Client: The target is GrlR, a T3SS negative regulator from Geothermobacter hydrogeniphilus.

Target sequence: MIEGLWTGEWDSTVLGQSGEGAGVFIFRDGRIYGGSARYYFFGEYHLAGEQVRATLLISHYSGPPSGLLGPVDEGQICLVGTLAGDEMVLKTGEQDEAFSLAARLVKRTGISR

Starting minibinder: MKPFSKEERKEMVEELYEHLKEYIEEVVEEQRKKAKKIKDKKKRRKKEELVEEAKVKFLELIKQAKKANNLEDLLKDFNAFLEAEEAIENA

In silico complex, binder last:
């Protein structure tokens, strides 16, 4: 079940500059929200079998502006990947030449009730 | 672009808080059980102390962030807890 609290770690490249990060996310009812210590994420997901597609809006709120988005404060990314039990792997599609991201997520708590 | 209505922010903060509280309590319980299995009394007491200190600190921090309806602080507090969890695991 994809719904619940997830923690994740990722590697990213923006305009040739590498970055990495970690954060927490809630997946619920086709929506994603959460963030790291520097960025928050908000968006939608679609689950078809074990295939996950997501569109995330990312916004810088704290700390140095470099890293996940490079010099910009806001961006949108599309991620695709697979759900396997309590683990999920997501990455940017091949169409995003200026920005890439690969994330591994682990589910920590499920939806109660 | 962002879910910034006061109502949306409140719903997100409350949902995130409940999940974070549950996760912290689960980690604390799990680490308490691991600490009880440590035979060296000095190492066991050190790990137990780290676990209880983290519980008190982070439950209070996320409670304060929820009370202030501060999504950003809640995210920072939980990410700091993930770092503390790693330190406790390695203790």
């Amino acid at each position: 079940m994809i719904e619940g609290l997830w923690t994740g770690e990722w590697d990213s490249t923006v305009l040739g500059q590498s970055g990495e990060g970690a954060g927490v996310f809630i997946f619920r009812d086709g929506r994603i929200y959460g963030g790291s210590a520097r960025y928050y994420f908000f968006g939608e997901y679609h689950l078809a079998g074990e295939q996950v597609r997501a569109t995330l809006l990312i916004s810088h709120y704290s700390g140095p502006p470099s890293g996940l988005l490079g010099p910009v404060d806001e961006g949108q990314i599309c991620l695709v990947g697979t759900l396997a039990g309590d683990e999920m792997v997501l990455k940017t599609g091949e169409q995003d030449e200026a920005f890439s991201l690969a994330a591994r997520l682990v589910k920590r708590t499920g939806i109660s009730r | 672009m962002k879910p910034f209505s006061k109502e949306e922010r409140k719903e997100m903060v409350e949902e995130l808080y409940e999940h974070l509280k549950e996760y912290i309590e689960e980690v604390v319980e799990e680490q308490r059980k691991k600490a009880k299995k440590i035979k060296d009394k000095k190492k066991r007491r050190k790990k137990e102390e780290l676990v209880e200190e983290a519980k008190v600190k982070f439950l209070e921090l996320i409670k304060q962030a929820k009370k202030a309806n501060n999504l950003e602080d809640l995210l920072k507090d939980f990410n700091a807890f993930l770092e503390a969890e790693e330190a406790i695991e390695n203790a």

Consultant: Every structure and outcome here is computed, with no laboratory measurement.

Client: Would leucine in place of the binder's Phe4 be expected to raise or lower binding?

Consultant: Lower it, most likely. Loop residue Phe4 has no steady contact, whereas leucine reaches target Phe42. However, binder His19 and Asn79 lose their hydrogen bonds to target Thr109 and Gly35, which may outweigh that. The start remains our template, the best design so far.

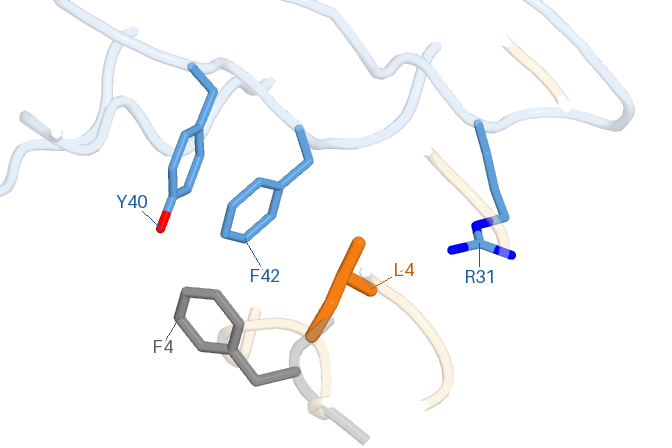
Leucine (orange) in place of Phe4 (gray), with target Arg31, Tyr40 and Phe42 (blue). Dashes in these pictures mark polar contacts in a single prediction; the text goes by what most predictions agree on, which may be fewer bonds.

Client: Does arginine in place of Phe4, with tyrosine in place of Glu72, do anything to binding?

Consultant: Yes, it greatly weakens predicted binding. Glu72, on helix 3, originally rests against target Tyr61. The variant cannot be placed reliably, so contacts cannot tell us which edit matters.

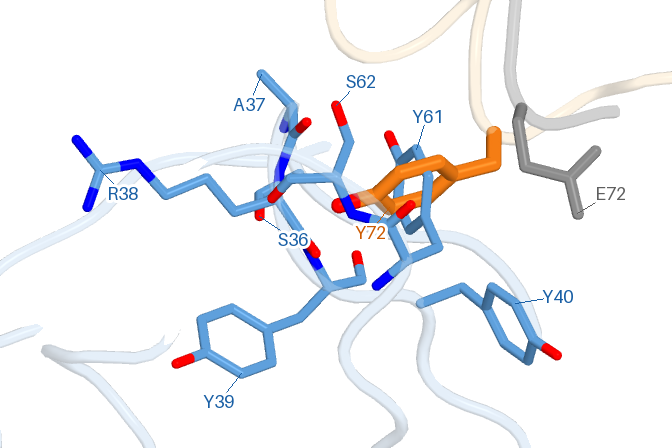
Tyrosine in place of Glu72, overlaid on the template's pose, with target Tyr40, Tyr61 and Ser62.

Client: Say we put lysine in place of Tyr23, aspartate in place of Glu72 and glutamate in place of Lys76. Gain, loss or no real change?

Consultant: A large predicted loss, with no dependable pose. In the template, Tyr23 meets target Arg108, Glu72 and Lys76 meet target Tyr61, and Lys76 hydrogen-bonds to target Ser62. Lysine beside arginine could be repulsive, but this trial isolates nothing.

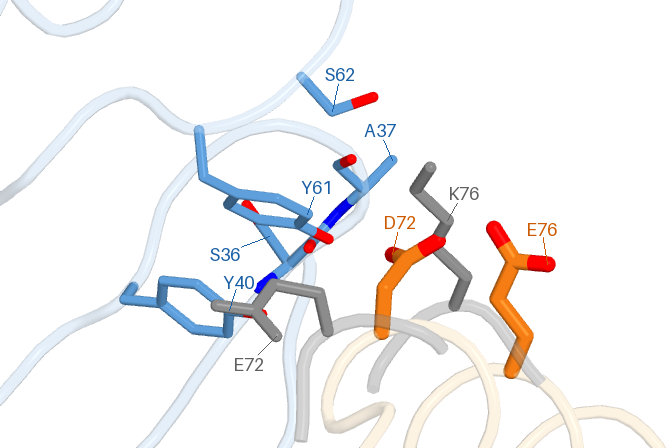
Aspartate in place of Glu72 and glutamate in place of Lys76, with target Tyr61 and Ser62.

Client: Tell me if leucine in place of Met12, tryptophan in place of Glu15 and tyrosine in place of Glu72 compromise binding.

Consultant: Yes, predicted binding is severely compromised. On helix 1, Met12 lies against target Tyr33, while Glu15 hydrogen-bonds to that tyrosine and forms a salt bridge with target Arg28. Tryptophan lacks the charge for that bridge, a plausible cost, though the new arrangement is uncertain.

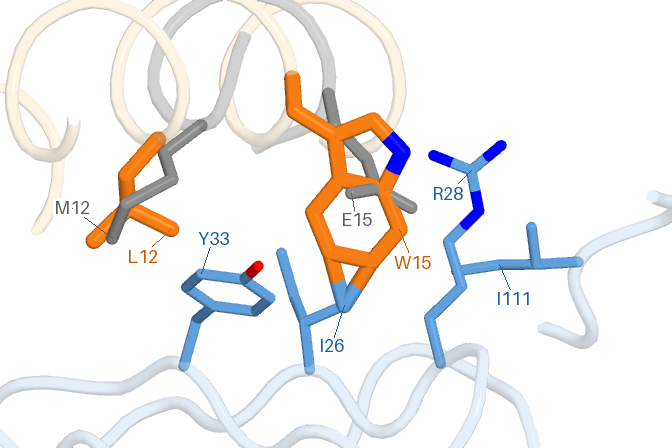
Tryptophan in place of Glu15 and leucine in place of Met12, with target Arg28 and Tyr33.

Client: Would lysine in place of Glu72, alone, raise or lower binding?

Consultant: Lower it sharply, the prediction says. Lysine keeps target Tyr61 and adds a hydrogen bond to target Ser62. But binder Lys76 leaves that tyrosine, and binder Asn79 loses target Gly35 and Ser36. The charge reversal may unsettle its neighbours.

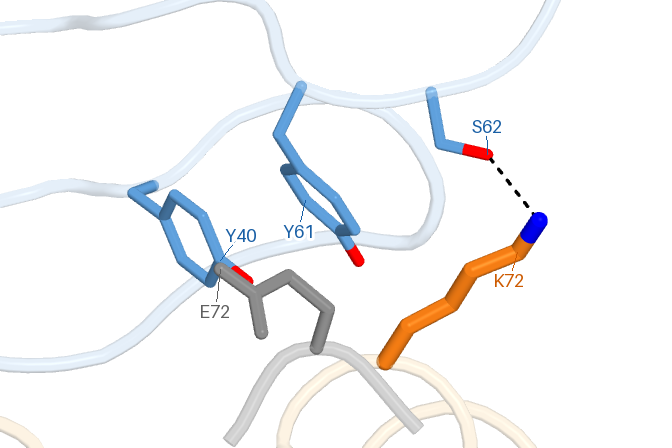
Lysine in place of Glu72, with target Tyr40, Tyr61 and Ser62.

Client: Does methionine in place of Leu20 do anything at all?

Consultant: Yes, it strengthens modelled binding. This helix 1 position trades target Leu5 for Val24, and binder Leu16 gains target Tyr33. A flexible, unbranched side chain may settle better onto these hydrophobic strand residues. The edit joins the template.

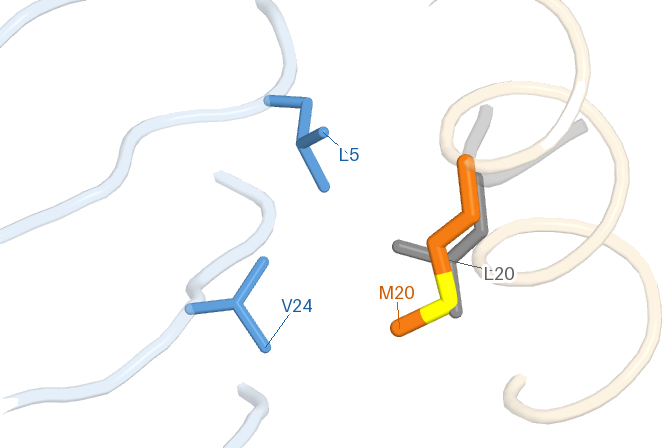
Methionine in place of Leu20, with target Leu5 and Val24.

Client: Suppose we put aspartate in place of Glu11 and glutamate in place of Ala68. Gain, loss or no change?

Consultant: A predicted gain, and both carry forward. Binder position 11 only grazes target Tyr33 before and after, and position 68, on helix 2, has no steady target contact either way. The contacts don't explain this result.

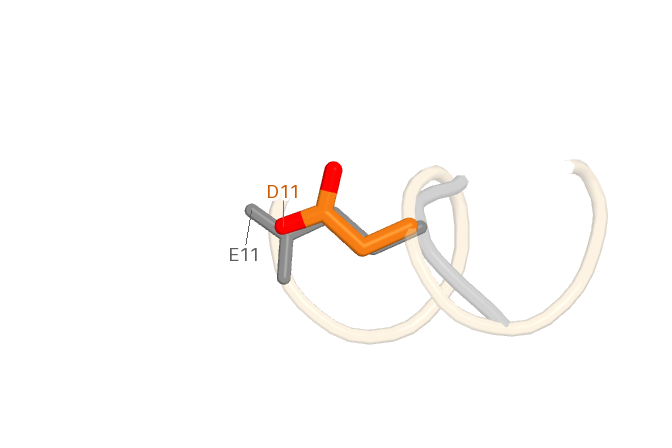
Aspartate in place of Glu11, with no target residue near enough to draw.

Client: Tell me if leucine in place of both Met1 and Phe4 compromises binding.

Consultant: Yes, heavily, as modelled. In this template both loop residues touch target Phe42, and Met1 also meets target Leu57. The leucines keep those partners and add target Tyr40, Thr55 and Leu56. Yet binder His19, Glu22 and Tyr23 all lose target Thr109, so the loop's gains may come at helix 1's expense.

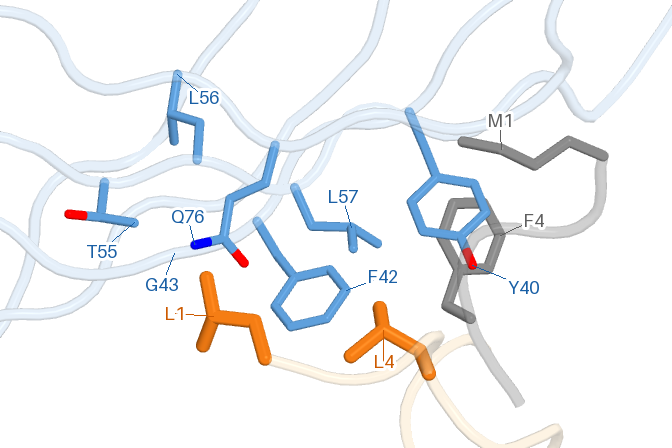
Leucine in place of Met1 and Phe4, the old binder overlaid on the new pose, with target Tyr40, Phe42 and Leu57.

Client: Would leucine in place of Ile62, with lysine in place of Glu72, raise or lower binding?

Consultant: Lower it, by prediction. Binder position 62, on helix 2, makes no steady target contact with either residue. Glu72 now hydrogen-bonds to target Tyr40, whereas lysine retains only target Tyr61. A carboxylate plausibly suits the tyrosine hydroxyl better.

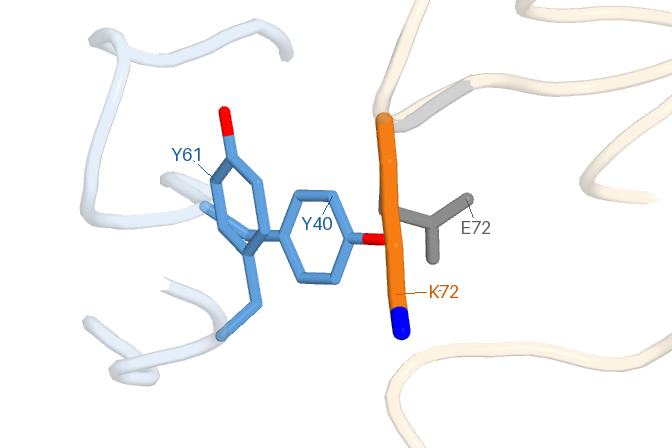
Lysine in place of Glu72, with target Tyr40 and Tyr61.

Client: Do isoleucine in place of Glu8, lysine in place of Arg9 and methionine in place of Glu15 affect binding?

Consultant: Yes, computed binding weakens greatly, leaving no trustworthy pose. Binder Glu8 and Arg9 have little contact to lose, but Glu15 engages target Ile26, Arg28 and Tyr33. Removing its charge is again a suspect, though not isolated.

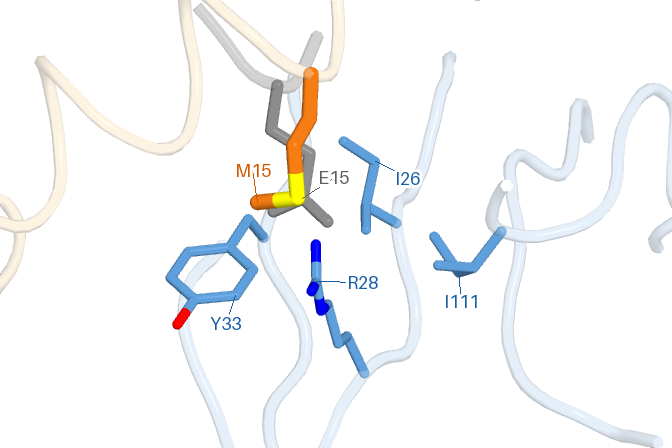
Methionine in place of Glu15, with target Ile26, Arg28 and Tyr33.

Client: Say we put leucine in place of Met1 and glutamate in place of Lys76. Gain, loss or neither?

Consultant: A large expected loss. Leucine extends its contacts to target Gly43, Thr55 and Leu56. Glutamate keeps target Ala37 and Ser62 but loses Tyr61, and binder His19 loses target Ile111. Lysine's longer chain may lie better against the aromatic ring.

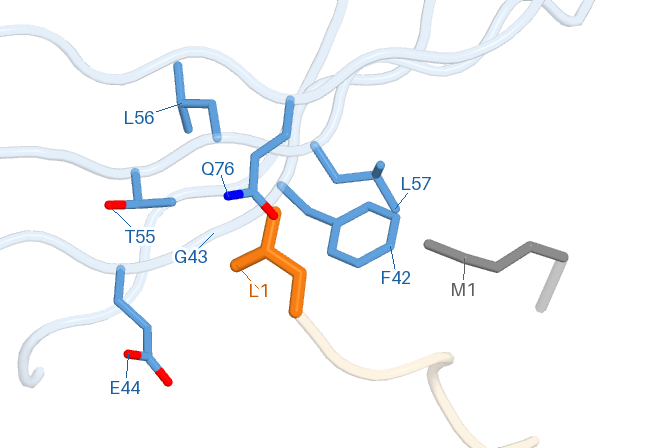
Leucine in place of Met1, the old binder overlaid on the new pose, with target Phe42, Thr55 and Leu57.

Client: Tell me if alanine in place of His19, lysine in place of Glu72 and valine in place of Leu75 compromise binding.

Consultant: Yes, predicted binding falls steeply, and the binder shifts. Alanine keeps target Leu5 but gives up Ile26, Ile111 and the Thr109 hydrogen bond. Lysine loses target Tyr40. Leu75 covers target Gly34, Gly35, Tyr40 and Tyr61, while valine meets target Val24 and Ser36. Losing histidine's reach may contribute, and the lysine edit is already unfavorable alone.

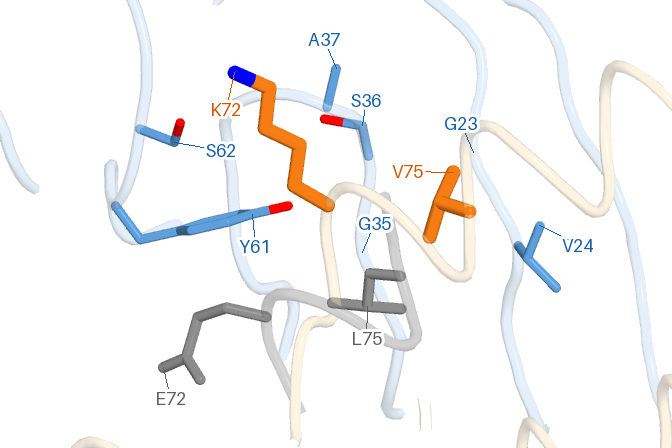
Valine in place of Leu75 and lysine in place of Glu72, with target Val24, Ser36 and Tyr61.

Client: Would isoleucine in place of Glu72 and tyrosine in place of Leu75 raise or lower binding?

Consultant: They are expected to lower it greatly. Isoleucine's side chain cannot hydrogen-bond to target Tyr40, and tyrosine may be too bulky against target Gly34 and Gly35. Without a reliable pose, that remains conjecture.

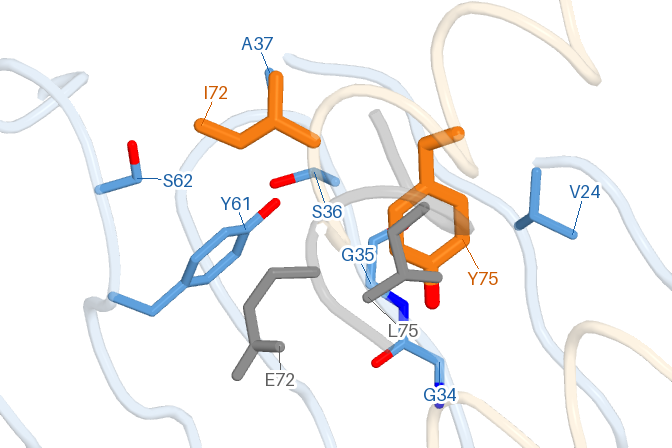
Tyrosine in place of Leu75 and isoleucine in place of Glu72, with target Gly34, Gly35 and Tyr61.

Client: Does histidine in place of Leu82 do anything?

Consultant: Yes, it weakens predicted binding. This helix 3 leucine sits against target Thr7, whereas histidine merely brushes target Glu9 and Arg108. Binder Phe78 picks up that threonine, but binder Glu86 approaches target Glu9. Looser packing and like-charge repulsion could both contribute.

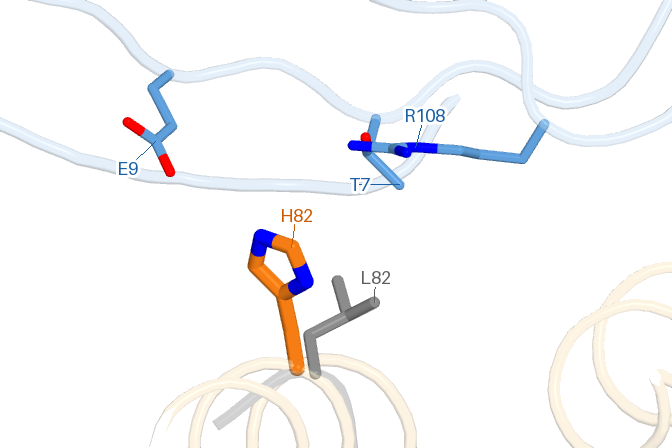
Histidine in place of Leu82, with target Thr7, Glu9 and Arg108.

Client: Suppose we put leucine in place of Met1, valine in place of Leu75 and phenylalanine in place of Asn79. Gain, loss or no change?

Consultant: A predicted gain, giving a new template with a shifted pose. Asn79's hydrogen bond to the target's Gly35 backbone gives way to a ring lying on target Thr7, Ala22 and Gly23, whose small size plausibly leaves room. Valine moves to target Ser36, and leucine to target Gly43, Glu44, Thr55 and Leu56. Those two edits also appear in losing trials, but phenylalanine is never tried alone, so the combination gets the credit.

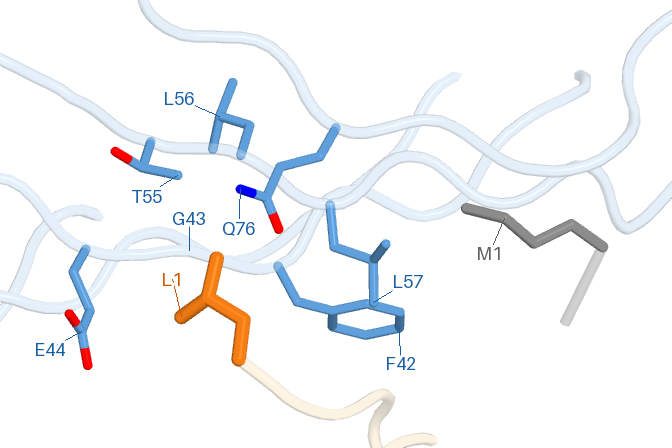
Leucine in place of Met1, the old binder overlaid on the new pose, with target Gly43, Glu44, Thr55 and Leu56.

Client: Tell me if leucine in place of Met12 and tryptophan in place of Tyr23 compromise binding.

Consultant: Yes, modelled binding drops greatly. Both keep their target partners: Tyr33, Gly34 and Tyr40 for leucine, Arg108 and Thr109 for tryptophan. Elsewhere, binder Pro3, Phe4 and Phe78 lose contacts while others form, which doesn't clearly explain so large a drop.

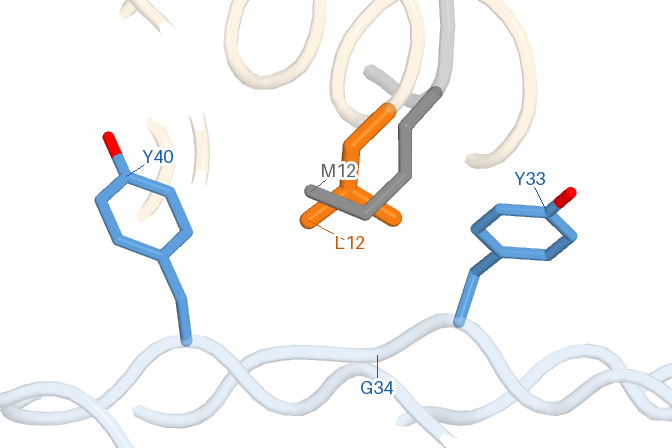
Leucine in place of Met12, with target Tyr33, Gly34 and Tyr40.

Client: Which design is best overall?

Consultant: The template carrying Leu1, Asp11, Met20, Glu68, Val75 and Phe79. It is predicted to bind far better than the start, with a confidently modelled interface.

Final sequence: LKPFSKEERKDMVEELYEHMKEYIEEVVEEQRKKAKKIKDKKKRRKKEELVEEAKVKFLELIKQAKKENNLEDLVKDFFAFLEAEEAIENA

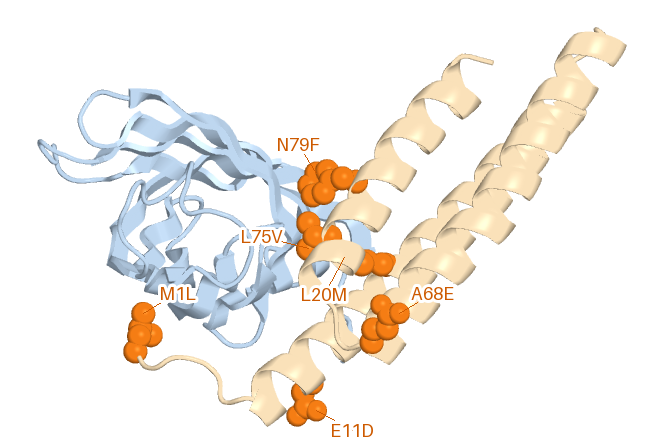
The final complex, with the target pale blue, the binder pale orange and changed side chains as orange spheres.

Client: What does this target want from a binder?

Consultant: The predictions favor hydrophobic packing across its strands, supported by polar contacts. On helix 1, that means Met12 against target Tyr33 and Tyr40, Leu16 and flexible Met20 against target Val24, acidic Glu15 paired with target Arg28, and His19 and Tyr23 beside target Thr109.

On helix 3, they favor acidic Glu72 by target Tyr61, lysine at 76, aromatic Phe78 and nonpolar Leu82. Small Val75 and aromatic Phe79 are favored as a package with the loop's Leu1, while binder Phe4 stays aromatic against target Phe42.

They disfavor lysine at binder position 72, leucine at 4 and histidine at 82. Combined edits also caution against removing Glu15's charge, trimming His19, enlarging position 75 or replacing Met12 and Tyr23. Extra contacts at an edited position can accompany weaker predicted binding when established ones disappear elsewhere.